The target is a bacterial plasmid pRiA4b ORF-3 family protein.

Target sequence: MTKTAYQIQIALKGSKPKIWRRVLIPSGMLLSDLHYVIQIVMGWTNTHLHEFIHNGISYSEPDDEMLDGLDAEDSTSVKVFDLLEREKDSLIYEYDFGDSWEHQIILEKVLPATGGIQLPVCLDGKMNCPPEDSGGVWGYAEMLEILKQPERDEYEEYIDWLGDEFDPEYFDKDEVNQVLRGMKRFAEPEK

Starting minibinder sequence: PEEEIREAGDEYIEIVERKTRLYLERLRENAGSHYRLLFTFEREYLRLLRRAYEKYVSELEEILR

Backbone model:
Amino acid sequence: MTKTAYQIQIALKGSKPKIWRRVLIPSGMLLSDLHYVIQIVMGWTNTHLHEFIHNGISYSEPDDEMLDGLDAEDSTSVKVFDLLEREKDSLIYEYDFGDSWEHQIILEKVLPATGGIQLPVCLDGKMNCPPEDSGGVWGYAEMLEILKQPERDEYEEYIDWLGDEFDPEYFDKDEVNQVLRGMKRFAEPEK
Amino acid sequence: PEEEIREAGDEYIEIVERKTRLYLERLRENAGSHYRLLFTFEREYLRLLRRAYEKYVSELEEILR
Repeated sequence: MTKTAYQIQIALKGSKPKIWRRVLIPSGMLLSDLHYVIQIVMGWTNTHLHEFIHNGISYSEPDDEMLDGLDAEDSTSVKVFDLLEREKDSLIYEYDFGDSWEHQIILEKVLPATGGIQLPVCLDGKMNCPPEDSGGVWGYAEMLEILKQPERDEYEEYIDWLGDEFDPEYFDKDEVNQVLRGMKRFAEPEK
Repeated sequence: PEEEIREAGDEYIEIVERKTRLYLERLRENAGSHYRLLFTFEREYLRLLRRAYEKYVSELEEILR
């Protein structure tokens, strides 16, 4: 079951510079658990609807009543290796149907899962996650331009909304991995 | 065919009513939040209504084929 590991790249489509993460996961991970991995490694707050799309088929959690009845497959019964089999196979993950944060997930490598490394683990990444509700890649780009221009009327509105300084280049792999290791859903049973 | 058309319409109405109820619950739970968050929930809701409509139209097209 967990003898094979997948190295995947998760990239926010349309982001410039590219916002991406590289993660090692068990190939038999549930698709619904991959959702939580993406939320953590990207820096999203899981406050919106999501879905995976593969070959035109939508997958989401059955507990999401907002999607019930809309022809989505149950992501709690699908494993990543059911959708991604070979290197370069891909999957779409959309988070927030209002801002439409689309992520391309690409299977980069199929590896043996040997040794004492706890999975999932983030191997690398670049750039900060856009703030929740910043208006998709276009709204985020506009925000970043305004933040360079303190004389603009909109600047104070963004600063007030953000509440703290925002660094578009910030990413800390060790911070992300500390969160991943603390998640009970990824914990290995006691021996 | 007439019964199938009625059944598709009843299903569509039920989906719309349920999504509308859930959306109104989210608005109530998030009263006092900043407008960007509420606006995003509204756009999510509208997208779900569009998906429901598209599903309904697709079902009608199959019945009438």

Every structure, gain and loss described here is a computational estimate rather than a measurement.

## Variant 1

Problem: What happens on changing the binder's glutamate 44 to leucine, in helix 2?

Solution: A large loss is predicted, with no reliable pose. Glu44 hydrogen-bonds to target His48 and the backbone of Leu49 and Phe97, while packing against them. Leucine cannot make these bonds, which probably outweighs removing a negative charge near target Asp96.

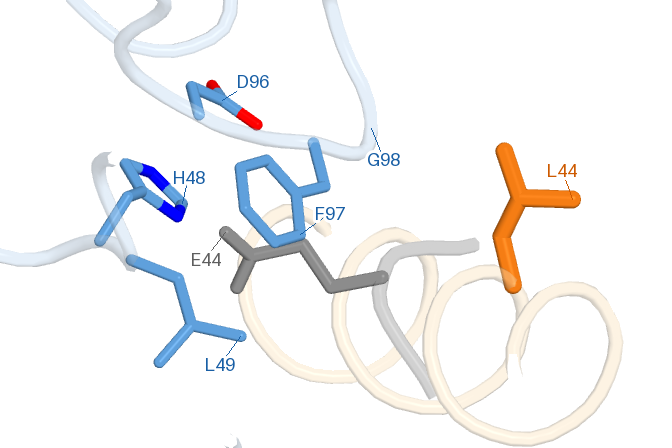
Glutamate 44 (gray) to leucine (orange), overlaid on the parent pose, with target His48, Leu49, Asp96 and Phe97 in blue. In every panel, a dashed line is a polar contact in that particular model; only those that persist from model to model count as bonds in the text.

## Variant 2

Problem: How does lysine 19 to glutamine, in helix 1, fare?

Solution: It is predicted to be strongly deleterious. Lys19 hydrogen-bonds to the backbone of target Glu65, Met66 and Asp68, and rests against Met66 and Leu70. Glutamine is shorter, neutral and polar, but without a dependable model of the complex, the cause is unclear.

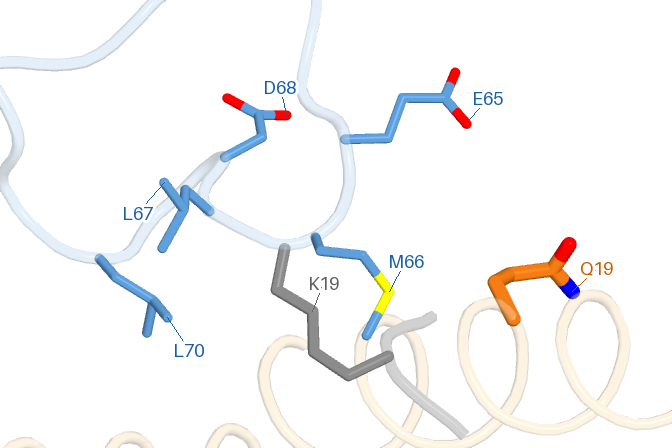
Lysine 19 to glutamine, overlaid on the parent pose near target Glu65, Met66, Asp68 and Leu70.

## Variant 3

Problem: What is the effect of alanine 52 to glycine, in helix 2?

Solution: A much weaker binder is expected, and its placement is uncertain. Ala52 only grazes target Leu70, so contacts explain little. Glycine's flexibility may destabilize the helix.

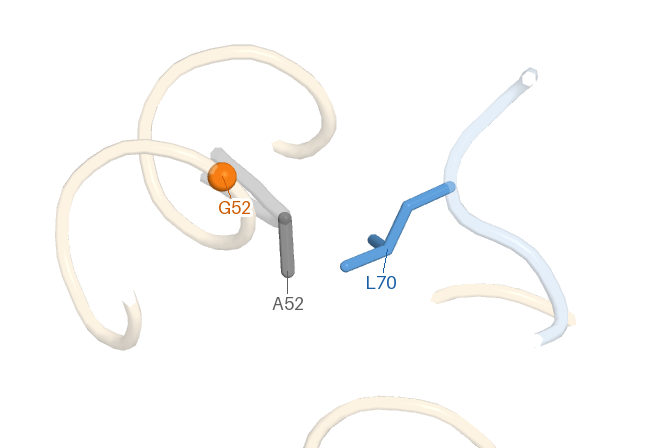
Alanine 52 to glycine, overlaid on the parent pose beside target Leu70.

## Variant 4

Problem: What follows from arginine 36 to valine, arginine 43 to tyrosine and glutamate 44 to aspartate, all in helix 2?

Solution: The predicted loss is large, and no convincing pose emerges. Arg36 lies against target Tyr158 and Trp161, while Arg43 bonds to the target's Gly98 backbone and pairs with Asp99. Both positive charges disappear, and the shorter Asp44 may not reach target His48, but no single substitution can be blamed.

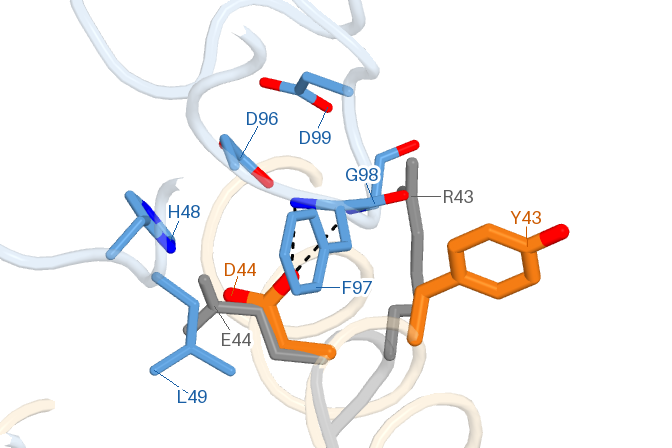
Glutamate 44 to aspartate and arginine 43 to tyrosine, with target His48, Phe97, Gly98 and Asp99.

## Variant 5

Problem: How does the design respond to isoleucine 15 to serine, in helix 1, plus histidine 34 to leucine, in the loop?

Solution: The pair is predicted to be highly deleterious, leaving the pose unresolved. Ile15 brushes target Gly69 and Leu70, and His34 sits against target Trp161. Serine may weaken the helix, or leucine may suit the loop poorly.

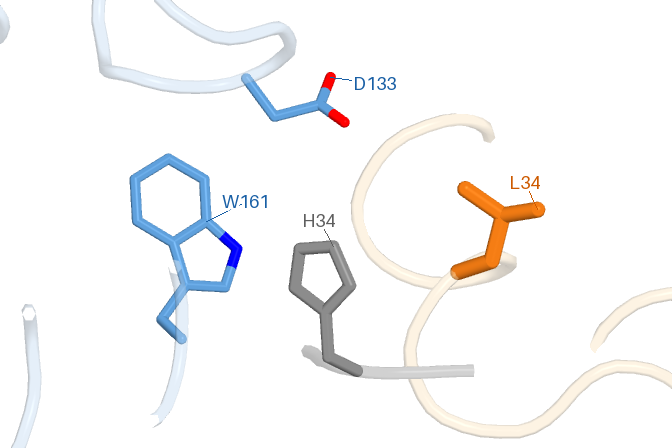
Histidine 34 to leucine, overlaid on the parent pose near target Asp133 and Trp161.

## Variant 6

Problem: What does arginine 36 to glutamate do?

Solution: It brings a large predicted loss, with no trustworthy pose. Arginine suits aromatic partners such as target Tyr158 and Trp161. Glutamate probably fits them less well and may be repelled by nearby target Asp133 and Glu157.

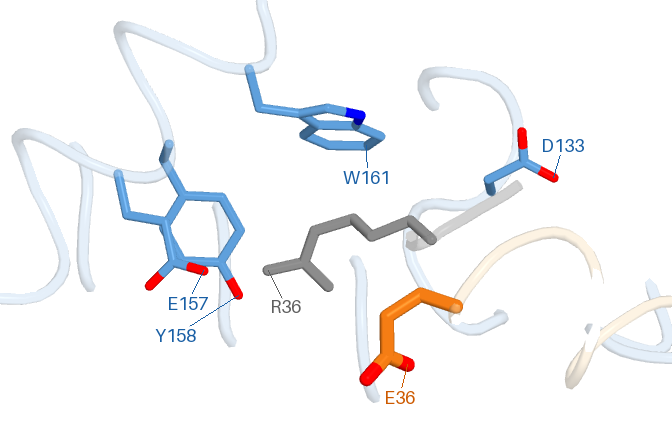
Arginine 36 to glutamate, overlaid on the parent pose near target Asp133, Glu157, Tyr158 and Trp161.

## Variant 7

Problem: How does arginine 43 to methionine compare with the parent sequence?

Solution: This variant is expected to be a far weaker binder and cannot be placed reliably. Methionine retains a long side chain but cannot form Arg43's salt bridge to target Asp99, suggesting that the charge matters.

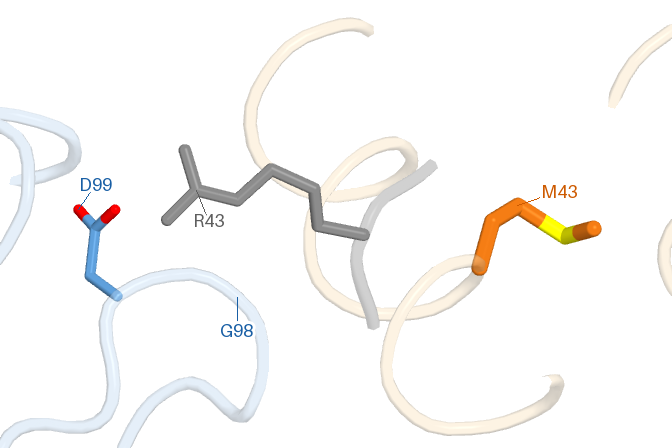
Arginine 43 to methionine, overlaid on the parent pose beside target Gly98 and Asp99.

## Variant 8

Problem: What results from lysine 55 to tyrosine, in helix 2?

Solution: A large loss is predicted, and the binding mode is undefined. Lys55 forms a salt bridge with target Asp71 and hydrogen-bonds to the Gly69 backbone. A bulky, neutral ring probably suits this acidic loop poorly.

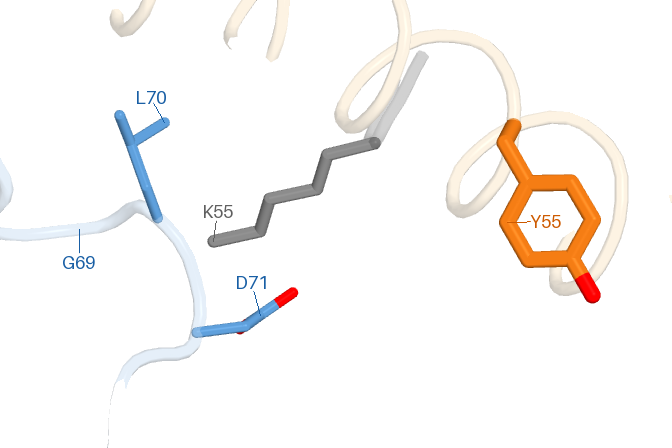
Lysine 55 to tyrosine, overlaid on the parent pose near target Gly69, Leu70 and Asp71.

## Variant 9

Problem: What follows from histidine 34 to aspartate, arginine 43 to lysine and glutamate 59 to aspartate?

Solution: The combination is predicted to be beneficial and replaces the starting design as the parent sequence. Asp34 still touches target Trp161. Lys43 loses the backbone bond to target Gly98 but keeps the packing there and the Asp99 salt bridge, consistent with a need for positive charge. Position 59, in helix 2, has no lasting target contact either way.

Elsewhere, binder Ile15 and Lys55 settle against target Gly69, and Arg47 gains a bond to the target's Phe97 backbone. Which substitution drives the gain is unknown.

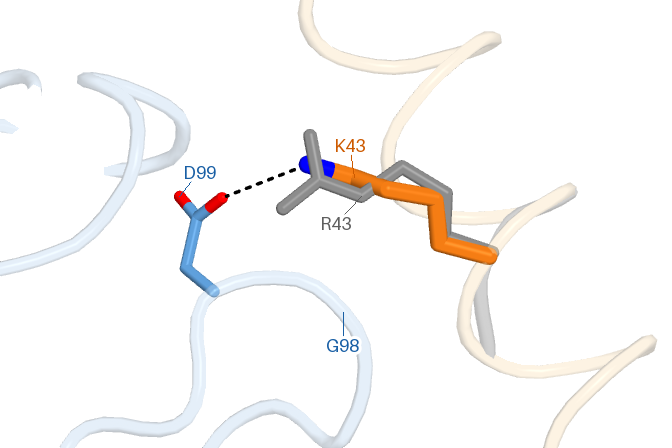
Arginine 43 to lysine, with target Gly98 and Asp99.

## Variant 10

Problem: How do arginine 18 to methionine, glutamate 44 to methionine and arginine 47 to lysine fare together?

Solution: They give a large predicted loss and no credible pose. Arg18, in helix 1, pairs with target Asp68, while Arg47, in helix 2, engages target Glu94, Phe97 and Ser100. Methionine can replace neither Arg18's salt bridge nor Glu44's hydrogen bonds. The latter echoes variant 1, although any of the substitutions may contribute.

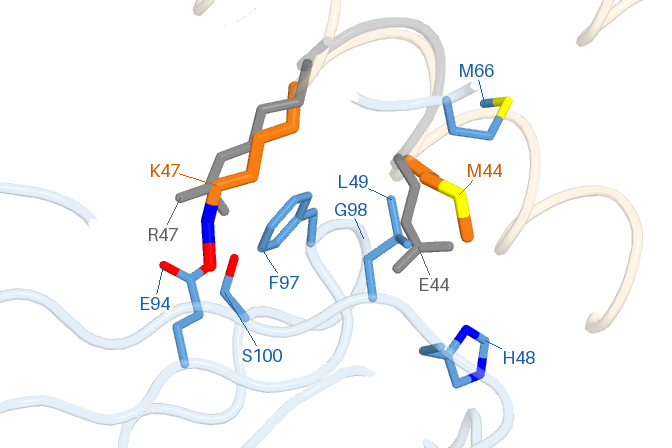
Glutamate 44 to methionine and arginine 47 to lysine, with target His48, Leu49, Glu94, Phe97 and Ser100.

## Variant 11

Problem: What is the effect of tyrosine 23 to histidine, in helix 1, with leucine 37 to lysine, in helix 2?

Solution: A stronger binder is expected, and both substitutions enter the parent sequence. His23 lightly touches target Met66, whereas Tyr23 has no steady contact. Lys37, like leucine, lies against target Asp133 and may complement its charge, though no salt bridge appears. Binder Asp34 also gains a hydrogen bond to target Trp161, and Arg36 regains contact with target Tyr158. Neither substitution can be credited alone.

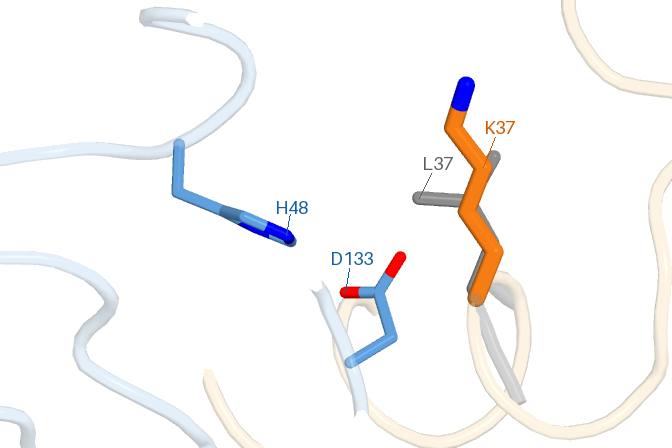
Leucine 37 to lysine, with target His48 and Asp133.

## Variant 12

Problem: What happens with leucine 22 to isoleucine, in helix 1, and arginine 47 to lysine?

Solution: The pair is predicted to be deleterious. Ile22 preserves packing against target Glu65 and Met66. Lys47 keeps the salt bridge to target Glu94 and contact with Phe97, but loses the Phe97 backbone bond, perhaps because lysine lacks arginine's branched tip.

Binder Ile15 gains contact with target Gly69, and Tyr35 bonds to target Glu157. However, Glu44 and Asp34 lose their respective hydrogen bonds to target His48 and Trp161, and Arg36 leaves target Tyr158. Either substitution could be responsible.

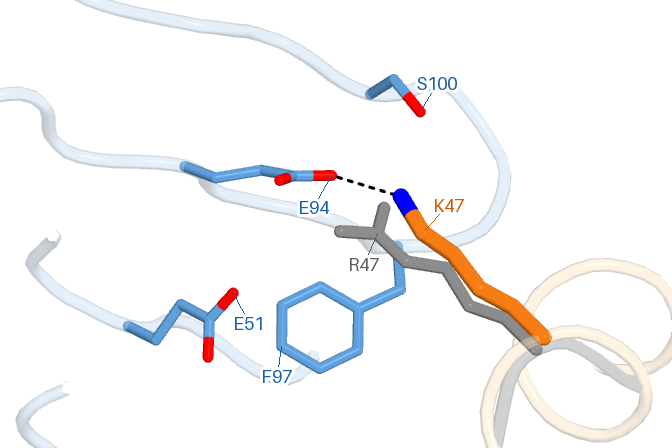
Arginine 47 to lysine, with target Glu51, Glu94, Phe97 and Ser100.

## Variant 13

Problem: What results from phenylalanine 41 to glutamine, arginine 51 to isoleucine and lysine 55 to histidine, all in helix 2?

Solution: A much weaker binder is expected, with no settled pose. In the parent sequence, Phe41 meets target His48, Arg51 pairs with target Glu51 and touches Leu70 and Phe97, and Lys55 rests on target Asp71. Losing aromatic packing, positive charge or both plausibly explains the result.

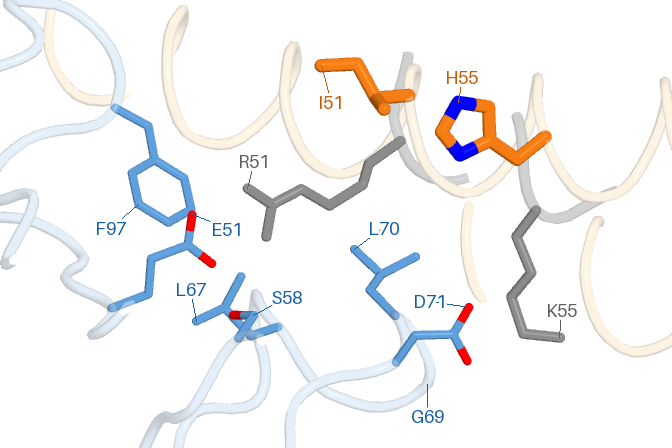
Arginine 51 to isoleucine and lysine 55 to histidine, overlaid on the parent pose near target Glu51, Leu70, Asp71 and Phe97.

## Variant 14

Problem: How does the design respond to aspartate 34 to leucine and arginine 36 to glycine?

Solution: The predicted loss is large, and the complex is poorly defined. Leucine's side chain cannot reproduce Asp34's hydrogen bond to target Trp161, and glycine has no side chain to lay against Tyr158 and Trp161. Together they probably loosen the hold on this aromatic patch.

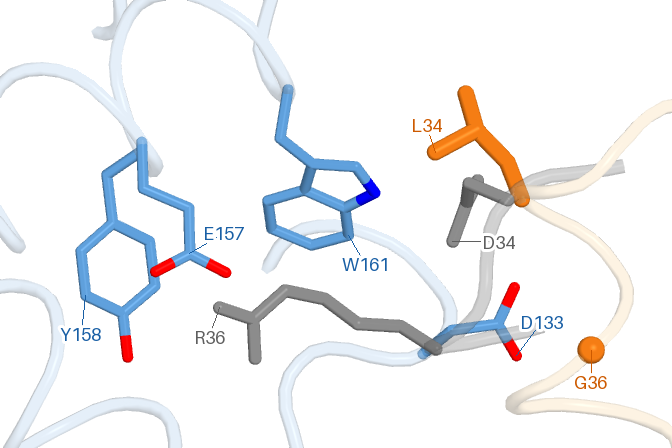
Arginine 36 to glycine and aspartate 34 to leucine, overlaid on the parent pose near target Tyr158 and Trp161.

## Variant 15

Problem: What does lysine 19 to isoleucine do?

Solution: It yields a predicted gain and is kept. Ile19 gives up lysine's bonds to the target backbone and only skims target Met66 and Leu70. Binder Ile15 now packs against target Gly69 and Leu70, and Arg18 gains a backbone bond to target Glu65 while losing its Asp68 salt bridge. Asp34's bond to target Trp161 and Arg36's contact with target Tyr158 also go.

Lysine's bonds thus appear dispensable. Unlike the polar glutamine of variant 2, isoleucine may help helix 1 settle beside hydrophobic target residues, though its own faint contacts do not explain the gain.

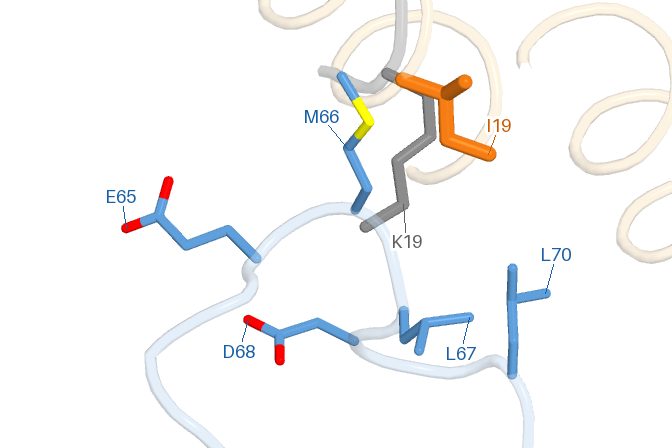
Lysine 19 to isoleucine, with target Glu65, Met66, Asp68 and Leu70.

## What the predictions favor

Variant 15 is the best design overall and is expected to be a much stronger binder than the start. It carries Ile19, His23, Asp34, Lys37, Lys43 and Asp59.

Final sequence: PEEEIREAGDEYIEIVERITRLHLERLRENAGSDYRKLFTFEKEYLRLLRRAYEKYVSDLEEILR

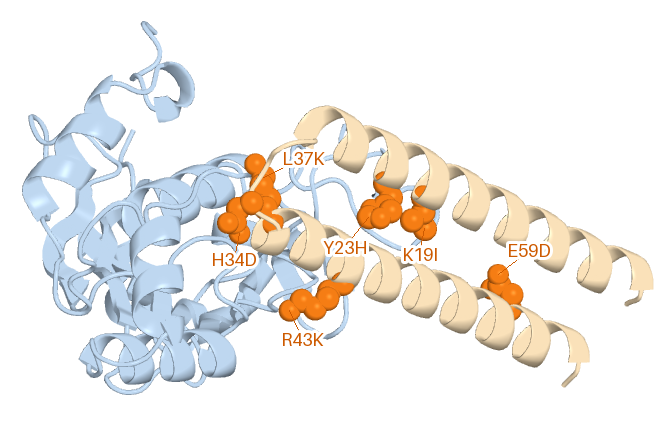
The final complex, with the target pale blue, the binder pale orange and side chains that differ from the start as orange spheres.

The predictions favor an interface centered on helix 2, where Glu44 hydrogen-bonds to target His48 and the Leu49 and Phe97 backbone. Around it, binder Thr40 bonds to target Asp133, Phe41 meets target His48, and hydrophobic Leu48 covers target Leu49, Met66 and Phe97. Positive side chains suit the surrounding acids: binder Lys37, Lys43, Arg47, Arg51 and Lys55 face target Asp133, Asp99, Glu94, Glu51 and Asp71, respectively.

On one flank, binder Asp34 and Arg36 meet target Trp161. On the other, the models favor hydrophobic Ile15, Ile19 and Leu22, with Arg18 and Arg26, along the target's Glu65 to Leu70 stretch. They disfavor replacing binder Glu44, removing positive charge at 36, 43 or 55, placing glutamine at 19, and introducing glycine into helix 2.